# A nanobody against a restriction endonuclease S subunit

The target was restriction endonuclease subunit S from Fructilactobacillus, or possibly one domain of it. Its binding site combined nonpolar side chains, including Leu35, Leu38 and Phe67, with charged ones, including Lys70, Lys95 and Glu109.

Target sequence: MELNEEKTDLFPEIRFHDFSENWQRQKLNDVTINLDKLRVPITKNRRRAGDTPYYGANGIQDYVTGFTHKGKLILIAEDGASDLNDYPIQLVTGKIWVNNHAHILAPKEQIAHHSFIGNSLKNVDIKSYLTGAGRAKLNKGALEKIALTMPSFSEQEKIGTLFEKINQVITVKKRKLELLHPFKVLPHQWLSRTLIDCN

Starting nanobody (VHH) sequence: QVQLVESGGGLVQAGDSLRLSCAASGRTFSIFVMGWFRQAPGKERERVASIWSDDGDTDYADSVKGRFTISRDNAKRTLYLQMNTLKPEDTAVYYCAAFTRTGSAYWGQGTQVTVSS

Predicted complex (target, then binder):
């Protein structure tokens, strides 16, 4: 997907009343810190059991002792994504262990808000950036070119906090429905895909 | 910019101790994690130890846990790696790295550590 919008005003349909400035297109590489160099793959038989979530392409695969990364982080599948139409993106906080099948990004302080960026990425057609025929891969070069439309940091904070609260409500209701109606599936995908259209 | 300079490498015998230093200069206030990495001939660079600036939390590769200690002296802007009970498999070029909140990774030029049996 090619973006050529040097002079286009980008406004959401619904907006907090305190904000009026145009949103700007930013490359992911300009607003995040790539921490892929800290990744450590360990085969299952070499892992020591513990409390730290061990992440691969599609999320948590195990719990181990130790960690590779700490902080507010965003994981995006590099290869081995299980569903290209619901591309694996994980928002994490705390200590984690990351293998070599997920890219790992930290938001730049005071530039990019963790929840805003993570949820914005869920609305990107990442499938269009992939290479390979059988086992699609999101190369670092393609990752760096992903563009997001972003407001000021303070506006991102309000939007991101709203998304955190919405996701918490969806998770609680999904658990209750699974306990009462174990064969139902919640449409959580609808809320995580509509970052700009906050109802 | 951050500049990193390693020192303290050398040739030692198995069982010896060695202390590596990494002097940091420039705009160091934005560093949020520092670490030691090593690269043996014909192998990929691997993480040895890391230290996080927010609380001093540390982590170690399994191969060095209990033998190596990472530490910082904030007043001297220096990162250390105390290496005890050295083994021939610890032979490598050791690199200091710093990651900043502004999104840059900085690497030193490396210091050679050779452990003879």
């Amino acid at each position: 997907m090619e973006l050529n919008e040097e002079k286009t005003d980008l406004f959401p349909e619904i907006r907090f009343h305190d904000f009026s400035e145009n949103w700007q297109r930013q490359k992911l590489n300009d607003v995040t810190i790539n921490l892929d160099k800290l990744r450590v793959p360990i085969t299952k038989n070499r892992r020591r059991a513990g409390d730290t979530p061990y992440y691969g392409a599609n999320g948590i695969q195990d719990y181990v002792t130790g960690f590779t990364h700490k902080g507010k982080l965003i994981l995006i599948a590099e290869d081995g994504a299980s569903d290209l139409n619901d591309y694996p993106i994980q928002l994490v906080t705390g200590k984690i262990w990351v293998n070599n099948h997920a890219h790992i990004l930290a938001p730049k302080e005071q530039i990019a808000h963790h929840s805003f960026i993570g949820n914005s990425l869920k609305n990107v057609d990442i499938k269009s950036y992939l290479t390979g025929a059988g086992r699609a891969k999101l190369n670092k070069g393609a990752l760096e070119k992903i563009a997001l439309t972003m407001p000021s940091f303070s506006e991102q904070e309000k939007i991101g906090t709203l998304f955190e609260k919405i996701n918490q409500v969806i998770t609680v209701k999904k658990r209750k429905l699974e306990l009462l109606h174990p064969f139902k599936v919640l449409p959580h995908q609808w809320l995580s895909r509509t970052l700009i259209d906050c109802n | 910019q951050v500049q990193l300079v390693e020192s303290g490498g050398g040739l030692v015998q198995a069982g010896d101790s060695l202390r590596l230093s990494c002097a940091a200069s420039g705009r160091t206030f934005s560093i949020f994690v520092m670490g030691w990495f090593r690269q043996a001939p014909g192998k990929e660079r691997e993480r040895v130890a890391s230290i996080w600036s927010d609380d001093g939390d540390t982590d170690y590769a399994d191969s060095v846990k209990g033998r190596f200690t990472i530490s910082r002296d904030n007043a001297k802007r220096t990162l250390y790696l105390q290496m005890n009970t050295l083994k021939p498999e610890d032979t490598a070029v050791y690199y200091c790295a710093a990651f900043t909140r502004t999104g840059s990774a900085y690497w030193g030029q490396g210091t050679q550590v050779t452990v003879s049996s």

Residues are numbered sequentially along each chain, without an antibody numbering scheme. Every structure and outcome described here was computed rather than measured.

In the starting model, the binder's CDR2 lay against the target's Phe67, His69 and Lys70 and reached Lys95. CDR3 met the target's leucines, Lys108 and Glu109, while CDR1 touched Leu35 and the framework touched Leu38. Each design was made from the best design so far, initially the starting nanobody, and compared with it.

## 1. R101K

The binder's Arg101, in CDR3, packed against the target's Glu109 and formed a salt bridge with it. Following R101K, the target was predicted to be bound about as well as by the starting design, and the change was not kept.

Lys101 preserved the packing and the salt bridge, and its backbone formed a hydrogen bond with that of Glu109. Either long, positively charged side chain apparently suited this acidic neighbor.

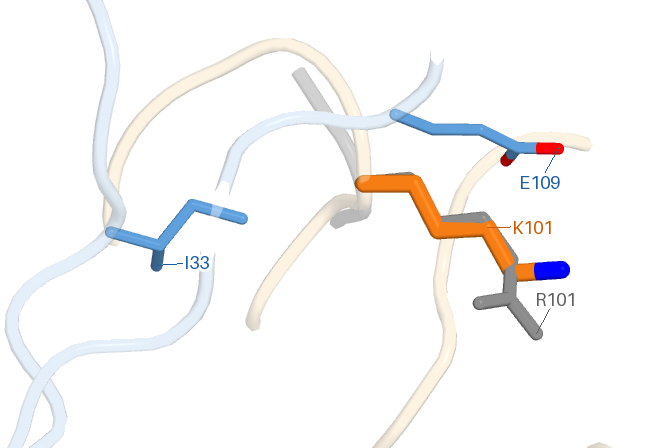
R101K beside the target's Ile33 and Glu109, with the old side chain in gray, the new one in orange and target residues in blue. Throughout, dashed lines are the polar contacts of just the one model drawn; the text follows the consensus of the predictions, so the two can differ.

## 2. W52F

Trp52, in the binder's CDR2, rested on the target's Phe67, His69 and Lys70. After W52F, the binder showed a large loss in predicted affinity, and tryptophan was retained.

The variant could not be placed reliably on the target, so its contacts were unknown. Phenylalanine is also aromatic, but its single ring may have been too small to cover the surface spanned by the indole.

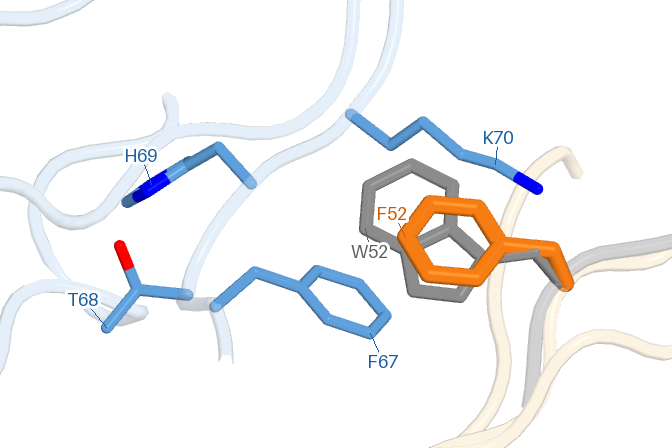
W52F overlaid on the earlier design's pose, with the target's Phe67, Thr68, His69 and Lys70.

## 3. W52Q

The same tryptophan, lying across the target's Phe67, His69 and Lys70, was next replaced with glutamine. Modelled binding of the W52Q variant fell far below that of the starting design, and the change was discarded.

Again no dependable binding arrangement emerged. Since neither a smaller ring nor a flexible amide could stand in, the position probably required the broad, flat face of tryptophan.

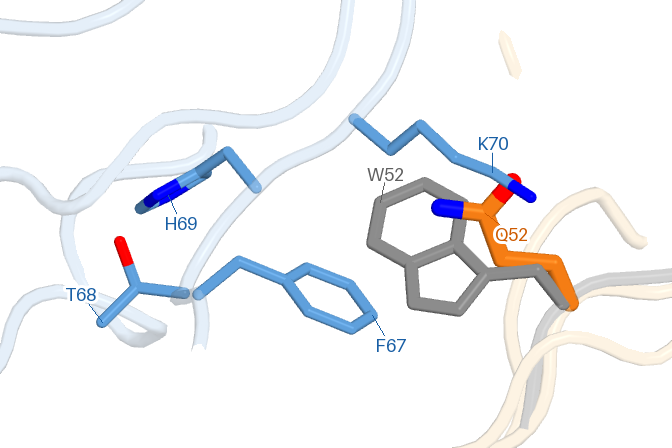
W52Q superimposed on the earlier design's pose, near the target's Phe67, Thr68, His69 and Lys70.

## 4. D59E

The binder's Asp59, in CDR2, packed against the target's Phe67. The binder with D59E was a stronger predicted hit than the starting design and became the best design so far.

Glu59 lay against Gly66 as well as Phe67. With the charge unchanged, the likely benefit was reach: an extra methylene let the side chain follow more of this target loop.

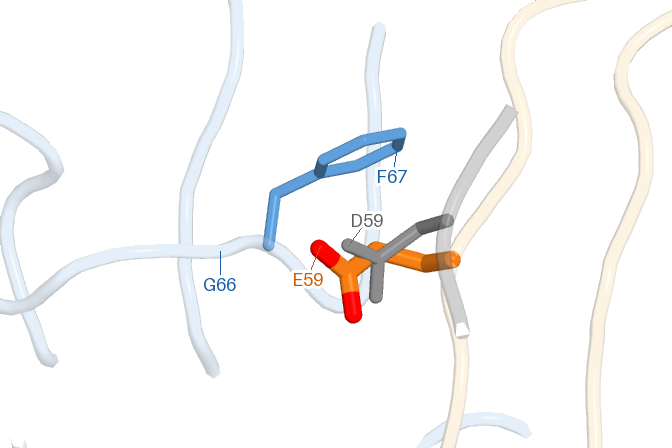
D59E with the target's Gly66 and Phe67.

## 5. T102Q

In the D59E design, Thr102 of CDR3 only grazed the target's Lys108. Following T102Q, the target was predicted to be bound less well than by the best design so far, so threonine stayed.

Gln102 brushed Lys108 and Glu109 without engaging either firmly. These slight contacts did not explain the loss, although the compact, branched threonine may have helped to shape the loop.

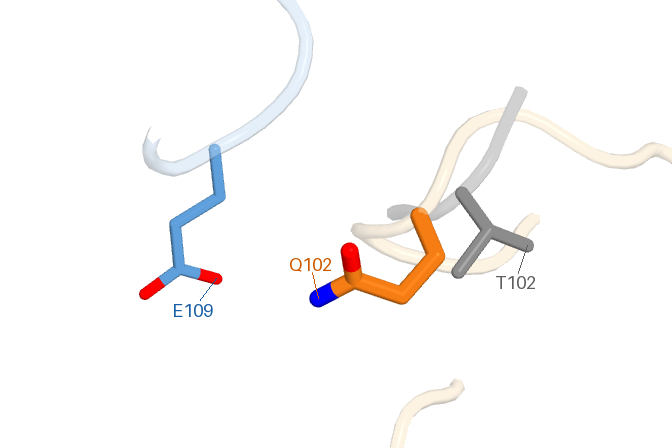
T102Q next to the target's Glu109.

## 6. D54S

The binder's Asp54, in CDR2, formed a salt bridge with the target's Lys70. After D54S, predicted affinity was on a par with the best design so far, and the change was not adopted.

Ser54 made only glancing contact with Lys70. The salt bridge thus seemed dispensable, perhaps because the binder's Asp55 and Asp57 could still offer that lysine negative charge.

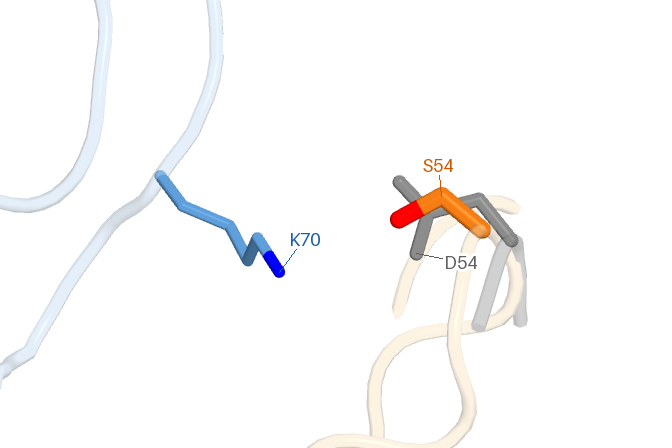
D54S and the target's Lys70.

## 7. T58G

Thr58, in the binder's CDR2, had marginal contact with the target's Phe67. For the T58G variant, the computed result was a loss of binding relative to the best design so far, and threonine was kept.

Gly58 had no persistent contact with the target, and the binder's framework residue Trp107 no longer packed against the target's Lys37. Glycine may have loosened the backbone between Asp57 and Glu59 and shifted how the whole nanobody sat.

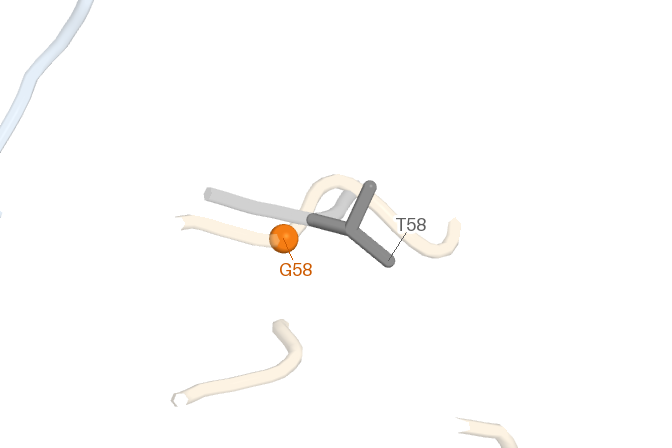
T58G, with no target residue close enough to be drawn.

## 8. F99S

The binder's Phe99, in CDR3, packed against the target's Leu35 and Leu38. The binder with F99S was a far weaker predicted hit than the best design so far and was set aside.

No trustworthy model of the complex was obtained. A small, polar serine would presumably have left the leucines uncovered, removing a hydrophobic anchor.

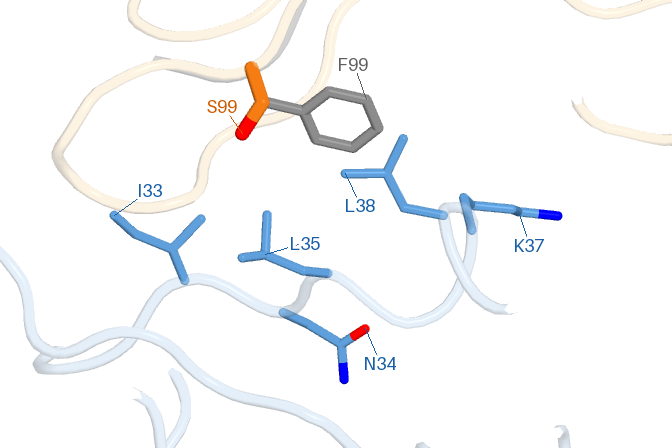
F99S overlaid on the earlier design's pose, with the target's Ile33, Asn34, Leu35, Lys37 and Leu38.

## 9. D57W

Asp57, in the binder's CDR2, formed salt bridges with the target's Lys70 and Lys95. Following D57W, the target was predicted to be bound far worse than by the best design so far, and aspartate remained.

The variant's position on the target was too uncertain for contacts to be assigned. A bulky, neutral indole could not pair with the lysines as a carboxylate did, and may also have crowded them.

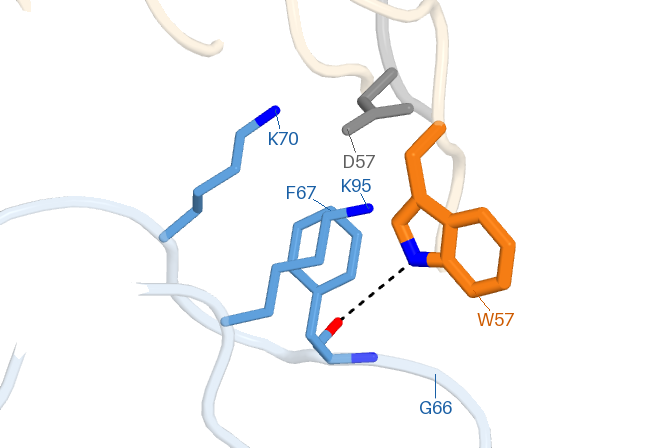
D57W near the target's Gly66, Phe67, Lys70 and Lys95.

## 10. F99Y

The binder's Phe99, which covered the target's Leu35 and Leu38, was replaced with tyrosine. After F99Y, the binder showed a gain in predicted affinity, making D59E+F99Y the best design so far.

Tyr99 packed against the same leucines, while the binder's framework Arg47 lost a hydrogen bond to the backbone of the target's Phe67. Keeping the ring probably preserved the hydrophobic fit, but the contacts did not reveal why the added hydroxyl helped.

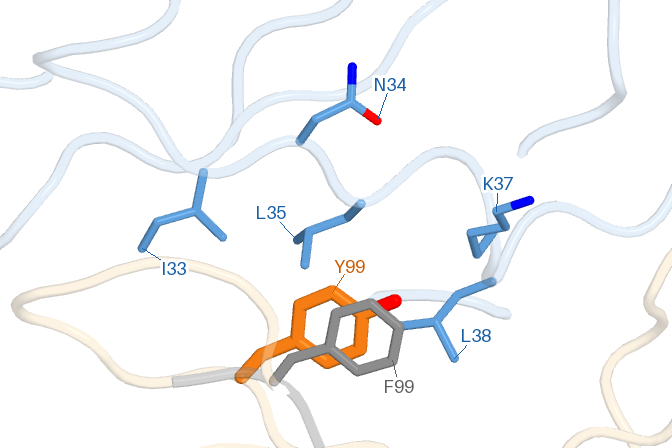
F99Y among the target's Ile33, Asn34, Leu35, Lys37 and Leu38.

## 11. R101K

In the D59E+F99Y design, the binder's Arg101 packed against the target's Glu109 and shared a backbone-to-backbone hydrogen bond with it. Modelled binding of the R101K variant was about level with the best design so far, and arginine stayed.

Lys101 kept these interactions, although the binder's Tyr99 lost its packing on the target's Leu38. A backbone hydrogen bond needs no particular side chain, which may be partly why the exchange was neutral in both backgrounds.

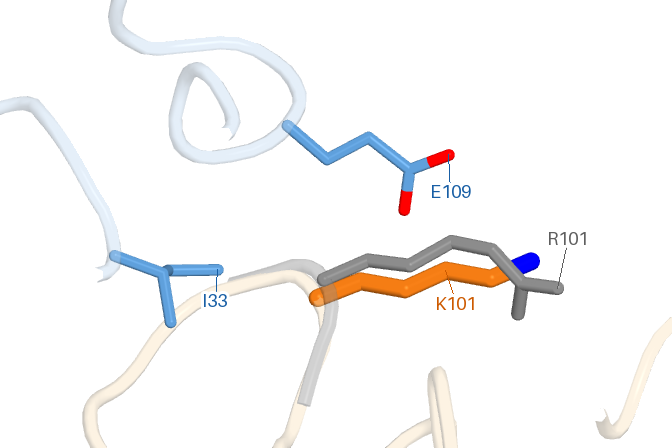
R101K in the D59E+F99Y background, with the target's Ile33 and Glu109.

## 12. D57F

The binder's Asp57 now packed against the target's Phe67 in addition to pairing with Lys70 and Lys95. The binder with D57F was a much weaker predicted hit than the best design so far and was not taken further.

It settled into no convincing arrangement on the target. Any aromatic contact with Phe67 evidently could not make up for removing the charge beside the lysines.

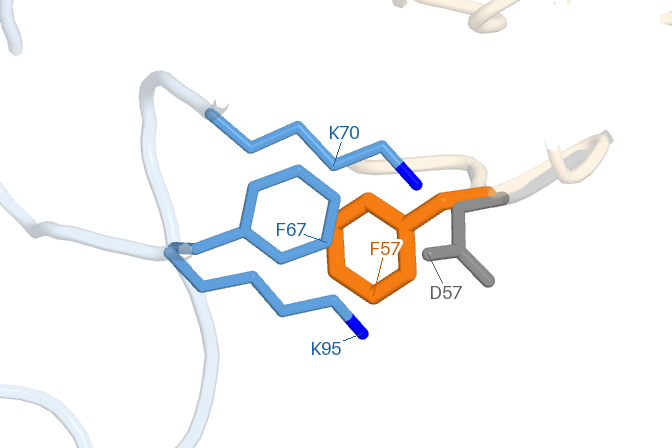
D57F superimposed on the earlier design's pose, with the target's Phe67, Lys70 and Lys95.

## 13. Y99K

Tyr99, in the binder's CDR3, lay against the target's Leu35 and Leu38. Following Y99K, the target was predicted to be bound far less well than by the best design so far, so tyrosine was retained.

The complex could not be modelled with confidence. Lysine is long but lacks a flat face, and its charge would be poorly placed among leucines and near the target's Lys37. Together with serine, it suggested that this position needed a ring.

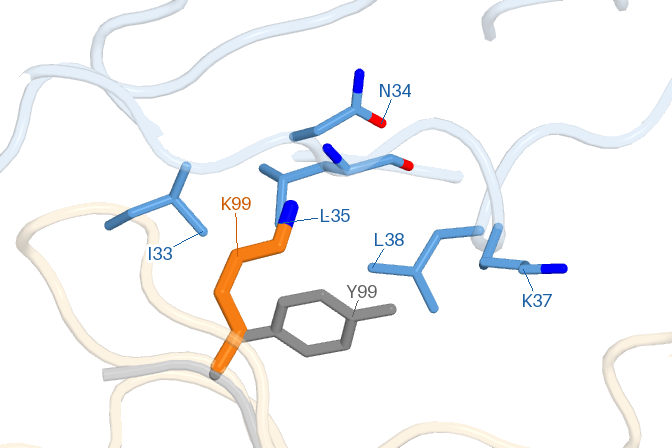
Y99K overlaid on the earlier design's pose, with the target's Ile33, Asn34, Leu35, Lys37 and Leu38.

## 14. D57W

Tryptophan replaced the binder's Asp57 again, this time in D59E+F99Y, where the aspartate touched the target's Phe67 and paired with Lys70 and Lys95. After D57W, the binder showed a loss in predicted affinity, and the change was rejected.

Trp57 packed against Gly66 and Phe67 and hydrogen-bonded to the Phe67 backbone. The binder's Asp62 and Arg101 gained salt bridges to the target's Arg46 and Glu109, respectively. However, the binder's Phe37 and Trp52 lost contact with Leu38, and its Glu59 with Gly66. The decline was smaller than before, but the rearranged interface apparently could not replace the pairing with the lysines.

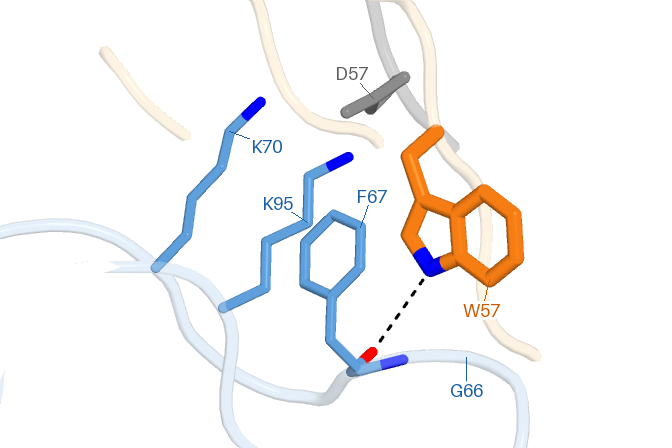
D57W in the D59E+F99Y background, with the target's Gly66, Phe67, Lys70 and Lys95.

## 15. S104G

Ser104, in the binder's CDR3, had no lasting contact with the target. For the S104G variant, the computed result was a gain in binding, and D59E+F99Y+S104G became the best design so far.

Gly104 lightly touched the target's Ile33, while the binder's Trp52 lost its packing on the target's Leu38. These contacts hardly accounted for the gain. Glycine may have allowed CDR3 a more favorable backbone shape or a closer approach.

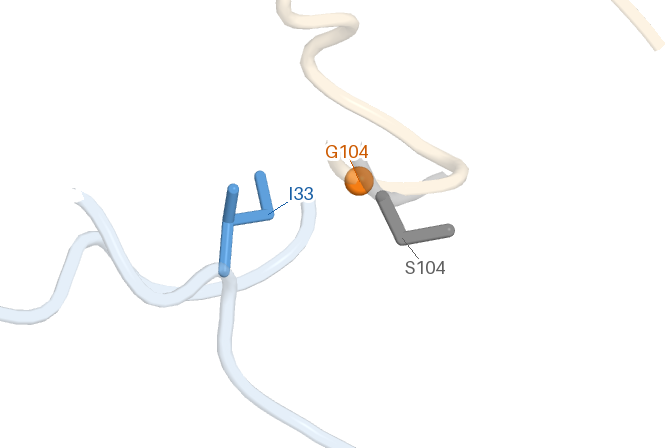
S104G beside the target's Ile33.

## 16. F32A

Phe32, in the binder's CDR1, packed against the target's Leu35. The binder with F32A was a predicted hit comparable to the best design so far, and the change was not carried forward.

Ala32 made no consistent contact with the target. The ring therefore seemed to contribute little, possibly because the binder's Tyr99 already covered Leu35.

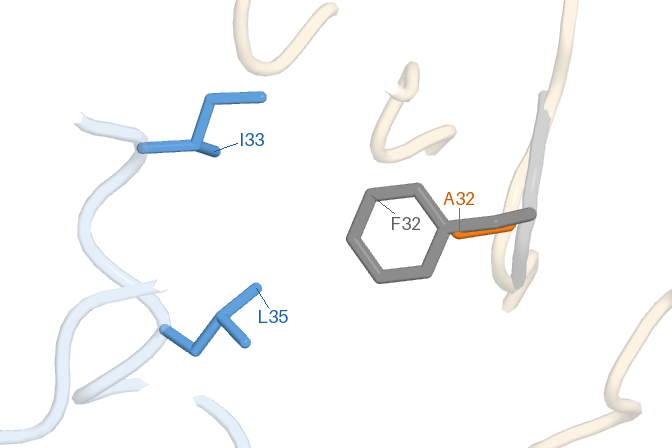
F32A with the target's Ile33 and Leu35.

## The final design and what the target favored

The best design overall was D59E+F99Y+S104G. Its interface was modelled with confidence, and it was predicted to bind far better than the starting nanobody.

Final sequence: QVQLVESGGGLVQAGDSLRLSCAASGRTFSIFVMGWFRQAPGKERERVASIWSDDGDTEYADSVKGRFTISRDNAKRTLYLQMNTLKPEDTAVYYCAAYTRTGGAYWGQGTQVTVSS

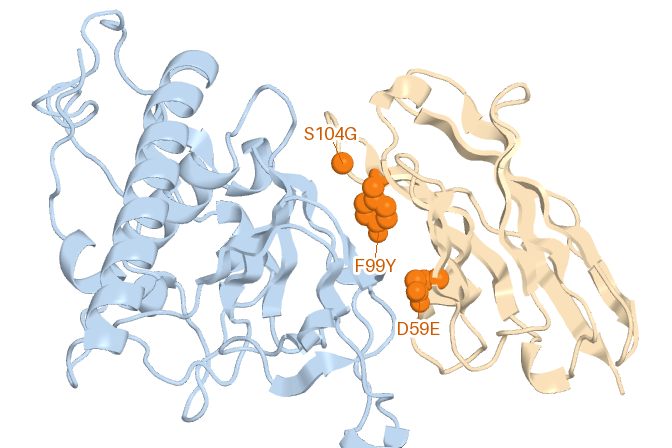
The whole final complex, with the target in pale blue, the binder in pale orange and side chains that differ from the start as orange spheres.

The predictions pointed to binder positions 52, 57 and 99 as the main supports of the interface. They favored tryptophan at 52 across the target's Phe67, His69 and Lys70, and aspartate at 57 facing Lys70 and Lys95. At 99 they favored an aromatic ring on Leu35 and Leu38, with tyrosine ahead of phenylalanine. Around this core they preferred the longer glutamate at 59, along the target's Gly66 and Phe67, and glycine at 104.

Other contacts appeared more forgiving. Position 101 accepted arginine or lysine beside the target's Glu109, and Asp54 and Phe32 could each be replaced by a smaller residue with little predicted effect. The binder's Asp55 and its framework contacts, Phe37, Arg47 and Trp107, were never varied.

The predictions argued against shrinking Trp52, exchanging Asp57 for an aromatic residue, or putting a small polar or positively charged side chain at 99. They also disfavored glycine at 58 and glutamine at 102, where the original threonines did better despite having little contact with the target.